The problem at this site is mixed chemistry. The target, a DUF4168 domain-containing protein from Spiribacter, offers a mostly helical surface where nonpolar side chains such as V48, V72 and Y85 sit among charged ones such as R44, E52, R57 and E64. A binder has to bury greasy surface without stranding charge. The 63-residue minibinder here meets it mainly with helices 1 and 2. At the start, its E10 and E19 pair with the target's R44 and R57, while its F34 and F35 cover nonpolar patches.

Everything below, structures and outcomes alike, is a computer prediction drawn from a model's view of the interface, not a measurement. Each variant is compared with the reference, meaning the best design so far.

Target: MSLSLAALMAASMTAGAQSDGGTDFSDDQIDQFVEAQNEVMEIRNEYVQRIESTEDREEAMALEQEGNEMMVEAVEDTGLNVDTYSSIAQAASENPELAERIQSMMD

Starting binder, the first reference: MTDEEIVEREIKIALLGYEKNGNFDAYPKALFIFFLIQDGLSPEVAAEGWERFKERIEELKNQ

Computed backbone of the complex, before any changes:
Amino acid sequence: MSLSLAALMAASMTAGAQSDGGTDFSDDQIDQFVEAQNEVMEIRNEYVQRIESTEDREEAMALEQEGNEMMVEAVEDTGLNVDTYSSIAQAASENPELAERIQSMMD
Amino acid sequence: MTDEEIVEREIKIALLGYEKNGNFDAYPKALFIFFLIQDGLSPEVAAEGWERFKERIEELKNQ
């Protein structure tokens, strides 16, 4: 099955459509998110460069999929599930204080 | 890189996901914005980037 960046967030959106979650996160969850995000950004930066260096559209699409799969694995390696990761990312996109806190904790 | 160059790069990557899936709503807004914030952009500039991506999608639908 093909996975994309949309699949990562779609799983979160589907699972949490009527959920009460998404606004209060423990310090441990934020620590796991920061650890995951450091890895995710490294993976993304590498794959973006590879995608930009190819003119083969199907290769670019395959690289995008590979990057997504590696990012999911990086998130799970911290002990955080993809749903929680996506909820924190969504909260940070809407809450500048949370985004700044996470940014200050990242390397 | 300038903020504008970072935004354009993210739009190009998001368009790959759109073209692969055939669905312009498949790329999550929250992930797009948060990646830009992690690259050092303000939330406001990141939100503008998302709107530009949506405009790019609308242009593709008219071709």

## I13L

This variant changes I13, on helix 1, to leucine. I13L is predicted to make binding no different, so the reference stays. I13 packs against the target's V48; L13 does the same and also reaches I51. The two side chains are equally greasy and similar in size, which probably explains the tie.

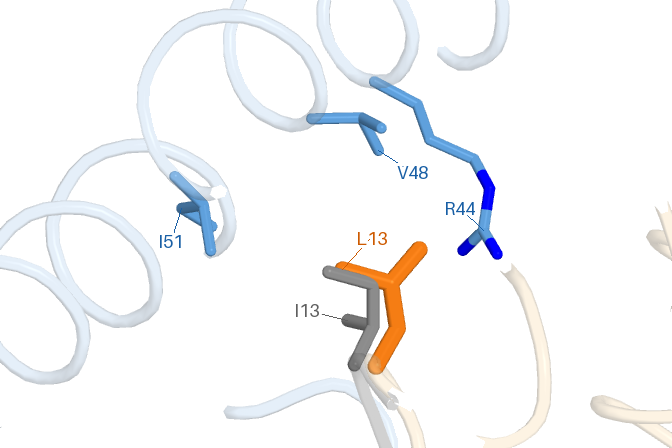
I13L beside the target's R44, V48 and I51, with the old side chain gray, the new one orange and the target's residues blue. The close-ups each come from a single predicted structure, whose polar contacts are dashed; only those that persist from model to model count as bonds in the text.

## Y27F and A47E

Two changes arrive together: Y27F on helix 2 and A47E on helix 3. Swap in both and the binder ends up a stronger one, by the model's prediction, and becomes the new reference. Y27 only grazes the target's L5 and A6. The pose then shifts, and F27 settles among M71, V72, V75, V82 and Y85, with its backbone hydrogen-bonding to S86. E47, where alanine had no steady contact, hydrogen-bonds to S93. A purely nonpolar ring plausibly suits that greasy pocket, but the pair can't be separated here.

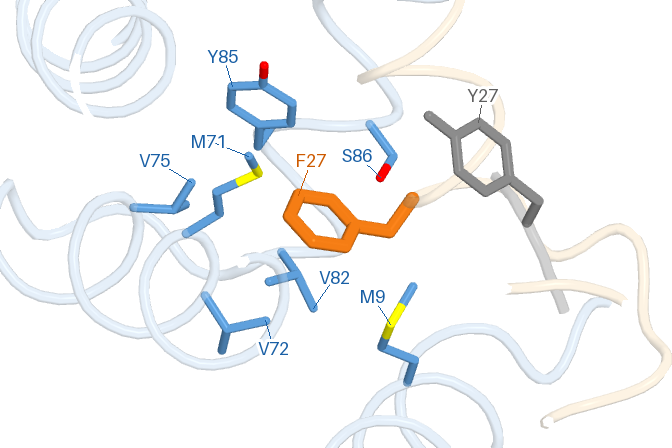
Y27F near the target's M9, M71, V72, V75, V82, Y85 and S86, with the old binder laid onto the new pose.

## K20R and P28Q

Next come K20R on helix 1 and P28Q at the start of helix 2. Grafting both onto the reference is predicted to improve its grip on the target, and they are carried forward. R20 keeps K20's packing on M61 and Q65 and adds a salt bridge with E64. Q28 hydrogen-bonds to N68, where proline had no steady contact. Both gains are polar groups finding polar partners, a likely reason for the result, though neither change is tested alone.

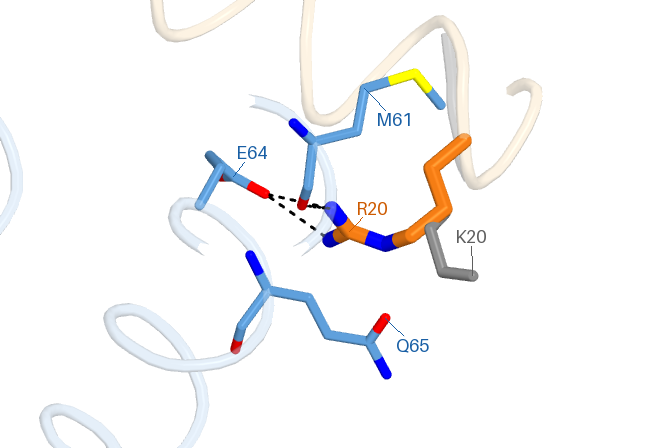
K20R beside the target's M61, E64 and Q65.

## I13W

Position 13 returns, this time with tryptophan. In the event of I13W, affinity for the target will probably decrease, so the reference stays. W13 still packs on V48 and adds Y47, I51 and M71, so the contacts alone don't explain the loss. Tryptophan's bulk may cost more here than its extra reach repays.

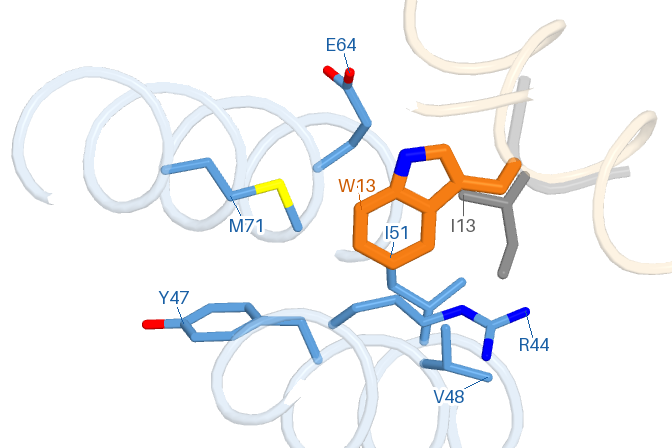
I13W near the target's R44, Y47, V48, I51, E64 and M71.

## R9M and F27V

R9M on helix 1 is paired with F27V on helix 2. Together they are predicted to make binding far weaker, and the reference stays. In the reference, R9 packs on E52 but sits close to the like-charged R44, while F27 fills the pocket from M71 to Y85. The model can't place this variant with confidence, so there are no new contacts to read. Valine is much smaller than phenylalanine and may underfill the pocket, but R9M could share the blame.

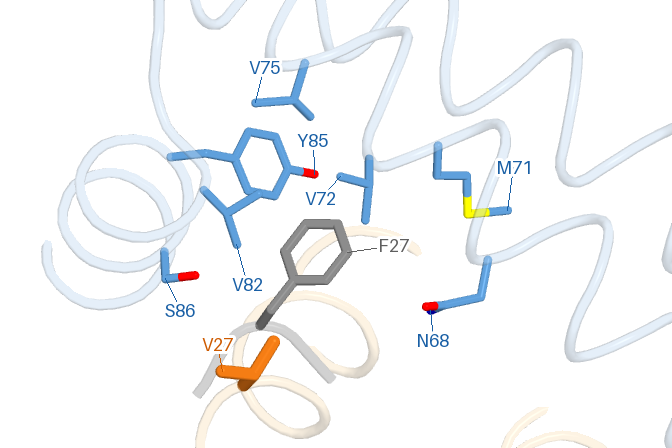
F27V near the target's N68, M71, V72, V75, V82, Y85 and S86, with the variant laid onto the earlier design's pose.

## F27Y and F34N

Both changes are on helix 2: F27Y and F34N. Swap them in and the binder ends up weaker, the model predicts; the reference stays. Y27 keeps V72, V82, Y85 and the backbone hydrogen bond to S86, but loses M71 and V75. N34 holds only Q37, giving up F33, A89, A92 and I102. Both changes add polarity against largely nonpolar surroundings, a plausible cause, but their shares can't be told apart.

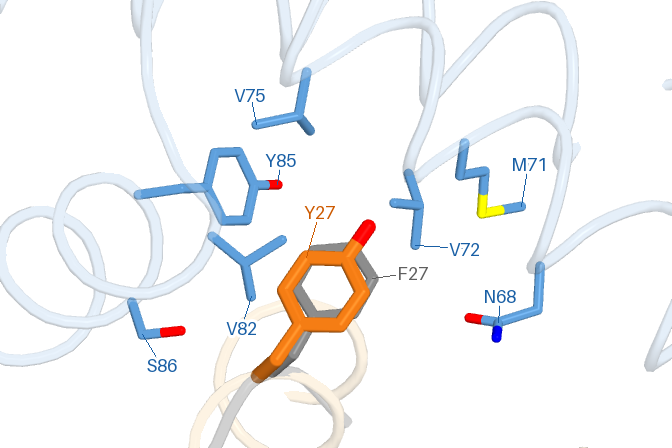
F27Y near the target's N68, M71, V72, V75, V82, Y85 and S86.

## I13L and A30F

I13L comes back alongside A30F on helix 2. Grafting the pair onto the reference is predicted to loosen its grip badly, and it is not kept. A30 packs on Y85 and S86; F30 lands on F33, Q37 and A89 instead as the pose shifts. F27 and L31 both lose M71. I13L was neutral in the starting design, so suspicion falls on A30F, perhaps because a large ring has no room where a small alanine fits.

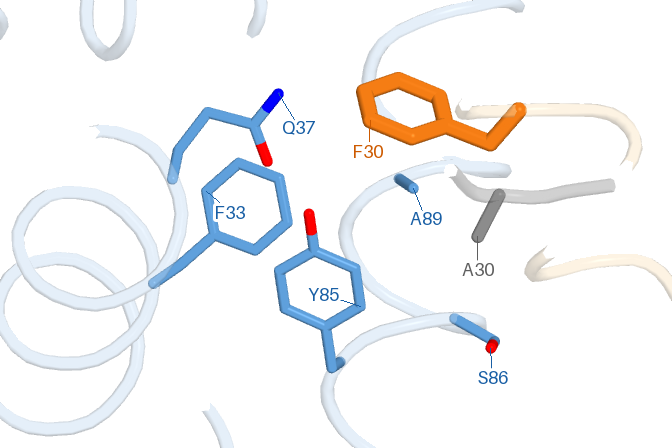
A30F near the target's F33, Q37, Y85, S86 and A89.

## L31F

This variant changes one residue, L31 on helix 2, to phenylalanine. In the event of L31F, affinity will probably decrease, and the reference stays. F31 keeps L31's packing on M71 and Y85 and adds V40. The pose shifts, though: F27 loses M71, L16 loses I51 and Q28 loses its hydrogen bond to N68. The larger ring probably displaces its neighbors.

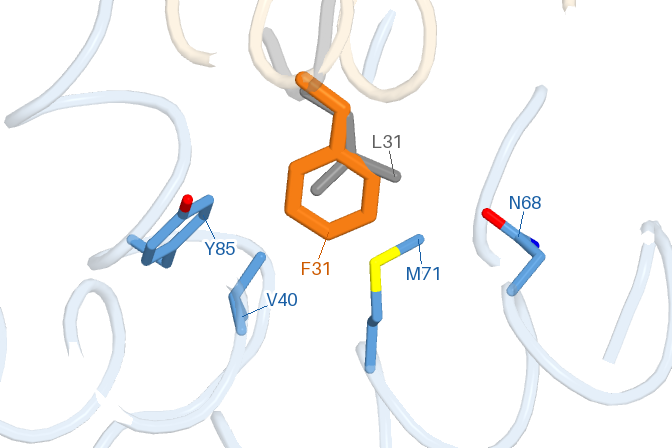
L31F near the target's V40, N68, M71 and Y85.

## F34M

F34, on helix 2, becomes methionine. F34M is predicted to make binding stronger, giving a new reference. M34 still packs on F33, Q37 and A89 but lets go of A92 and I102, while R20 gains a hydrogen bond to Q65. Fewer neighbors at position 34 don't obviously explain a gain; a flexible, still nonpolar chain may simply fit more easily than a rigid ring.

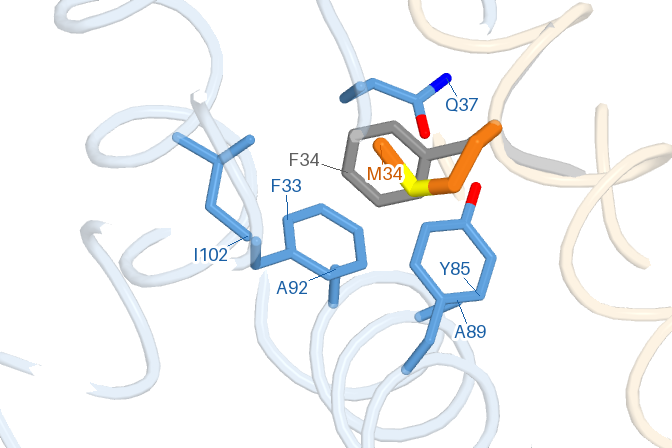
F34M near the target's F33, Q37, Y85, A89, A92 and I102.

## I33V

I33 is also on helix 2, and here it becomes valine. Swap in I33V and the binder is predicted to bind just like the reference, which stays. I33 only grazes A89 and S93; V33 packs on S93, while M34 loses Q37. Trimming a little bulk from a marginal contact plausibly changes little.

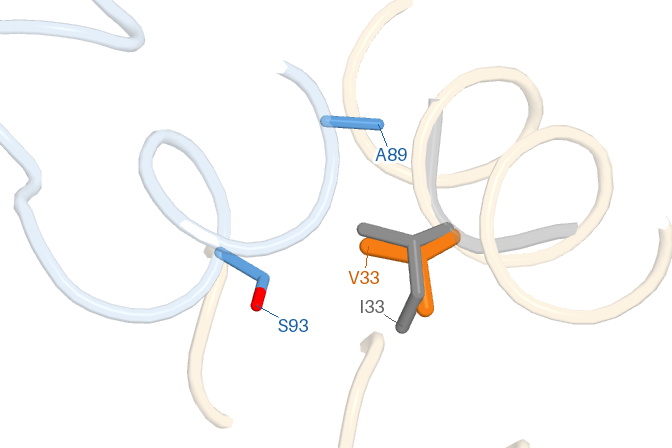
I33V beside the target's A89 and S93.

## L31A and F35Q

Two helix 2 changes come together: L31A and F35Q. Grafting them onto the reference is predicted to loosen its grip on the target, and they are dropped. L31 loses M71 and Y85, leaving A31 just grazing R44. Q35 hydrogen-bonds to R44 but gives up V40, M41 and M71. R9 even moves from R44 to a salt bridge with E52. The likely lesson is that these polar gains don't repay the lost nonpolar packing, whichever change costs more.

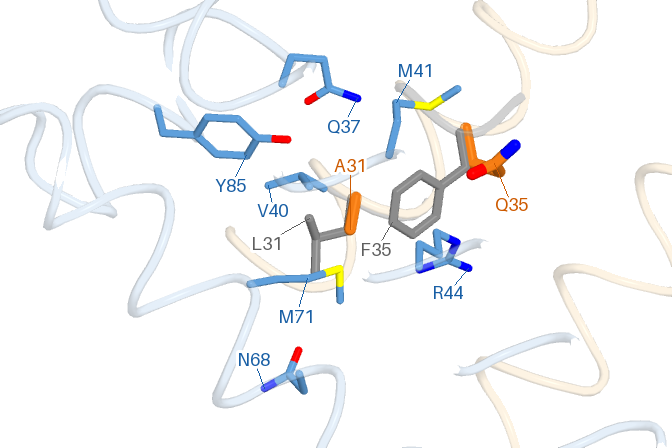
F35Q and L31A near the target's Q37, V40, M41, R44, N68, M71 and Y85.

## F27I

Position 27 is now changed alone, to isoleucine. In the event of F27I, affinity will probably decrease, so F27 stays. I27 keeps V82, Y85 and the backbone hydrogen bond to S86, but loses M71, V72 and V75. Isoleucine is just as nonpolar in character, so the likely shortfall is the size and flat shape of the ring.

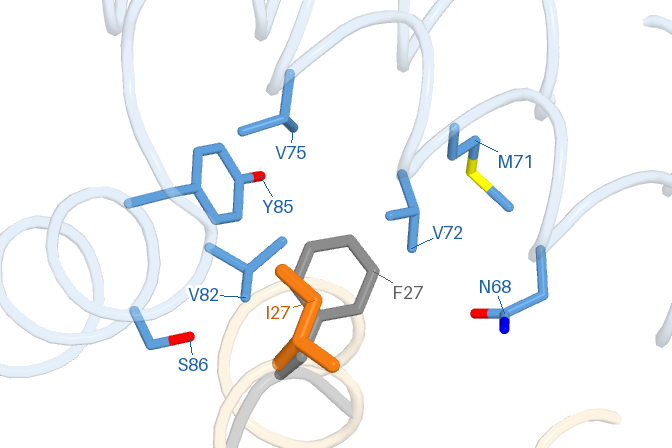
F27I near the target's N68, M71, V72, V75, V82, Y85 and S86.

## R20K and M34F

This variant puts back two earlier residues, with R20K on helix 1 and M34F on helix 2. Together they are predicted to make binding weaker, and the reference stays. K20 keeps all of R20's contacts with M61 and Q65. F34 regains A92 and I102, yet that doesn't help. The result agrees with the gain from F34M alone, though R20K may contribute.

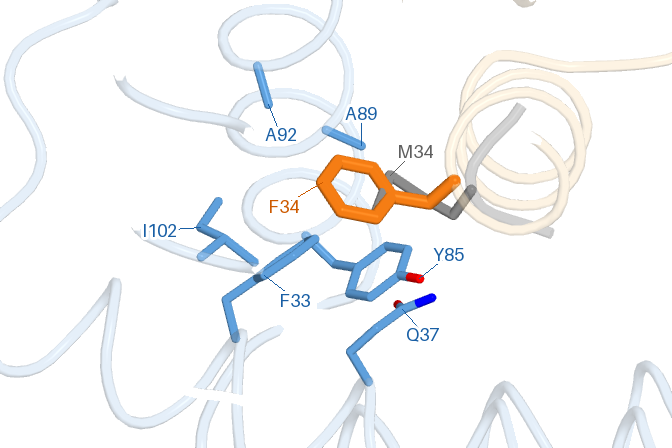
M34F near the target's F33, Q37, Y85, A89, A92 and I102.

## E19M and A26P

E19M on helix 1 is joined by A26P, near the start of helix 2. Swap in both and the binder ends up weaker, by prediction; neither is kept. M19 still packs on R57 and M61 but can't form E19's salt bridge with R57. Position 26 only grazes S86 before and after. The lost charge pairing is a reasonable suspect, but A26P isn't cleared.

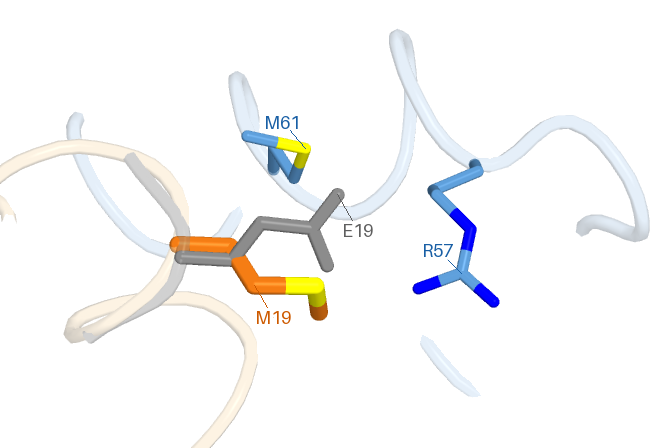
E19M beside the target's R57 and M61.

## F27N and D39E

Both changes are on helix 2: F27N and D39E. Grafting them onto the reference is predicted to loosen its grip severely, and the reference stays. N27 keeps only a hydrogen bond to S86, losing the whole nonpolar pocket. E39 keeps D39's charge but not its salt bridge with R44, and the pose shifts. A small polar side chain is a poor match for that pocket, which likely matters, though D39E is tangled in.

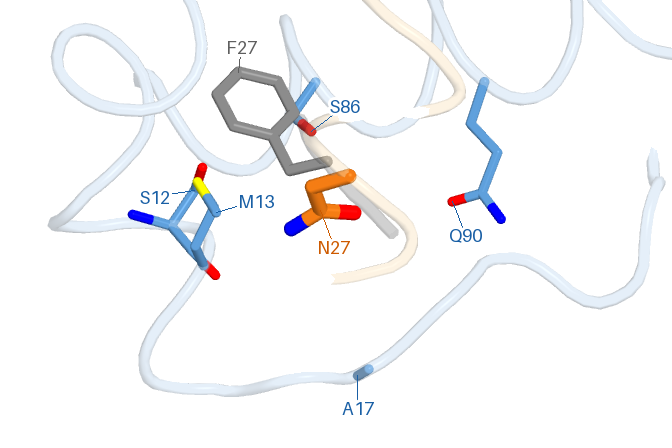
F27N near the target's S12, M13, A17, S86 and Q90, with the old binder laid onto the new pose.

## R20D and F27Y

R20D on helix 1 comes with F27Y on helix 2. In the event of both, affinity will probably decrease, and the reference stays. D20 has no steady contact, and neighboring E19 loses R57 and M61. Y27 again loses M71 and V75. Reversing the charge at 20, on a side of the site that includes E64, is plausibly unfavorable, but F27Y may also cost something.

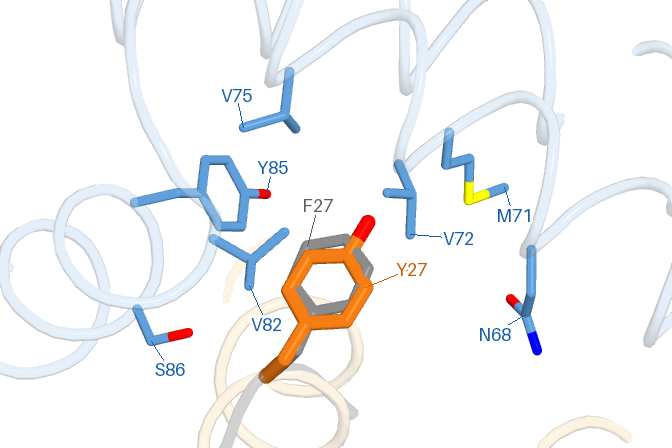
F27Y near the target's N68, M71, V72, V75, V82, Y85 and S86.

## F27Y and L31A

F27Y returns with L31A, one helical turn along. The pair is predicted to make binding far weaker, and the reference stays. Y27 now only grazes Y85 and S86, and A31 touches nothing steadily. R20 and Q28 also lose their hydrogen bonds to Q65 and N68. Stripping nonpolar bulk from 31 while adding a hydroxyl at 27 probably undermines the same greasy patch.

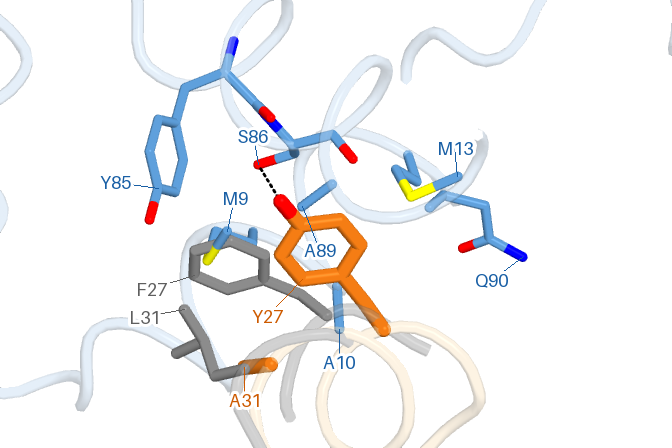
F27Y and L31A near the target's M9, A10, M13, Y85, S86, A89 and Q90, with the old binder laid onto the new pose.

## Where it ends up

The best design is the F34M variant, which also carries K20R, Y27F, P28Q and A47E. It is predicted to bind far better than the start.

Final binder: MTDEEIVEREIKIALLGYERNGNFDAFQKALFIMFLIQDGLSPEVAEEGWERFKERIEELKNQ

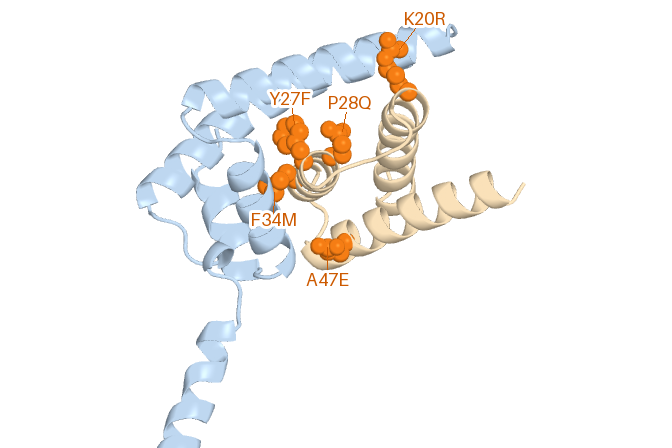
The whole final complex, with the target pale blue, the binder pale orange and the side chains that differ from the start shown as orange spheres.

## What this target wants from a binder

The predictions favor a nonpolar core on helix 2. Position 27 matters most clearly: phenylalanine fills the pocket formed by M71, V72, V75, V82 and Y85. Isoleucine alone is worse, and every variant with valine, asparagine or tyrosine there also falls, though always with a second change. Position 31 favors leucine: phenylalanine alone is worse, and alanine appears only in losing pairs. Position 34 favors methionine over phenylalanine, while asparagine lost in a pair. Keep phenylalanine at 35 and alanine at 30, with less certainty, since their replacements were never tested alone.

Helix 1 supplies the charge. An acid at 19 faces R57, and a base at 20 suits M61, Q65 and nearby E64; the variants that break these patterns do worse, but in pairs. E10 and D39 both pair with R44. Position 13 takes isoleucine or leucine, not tryptophan. Q28 and E47 add hydrogen bonds to N68 and to Q90 and S93, but their separate worth is untested.

Avoid polar groups in the greasy pocket, oversized rings at 13 and 31, and judging a change by its contacts alone: W13 and F31 both gain neighbors and are still predicted to bind more weakly.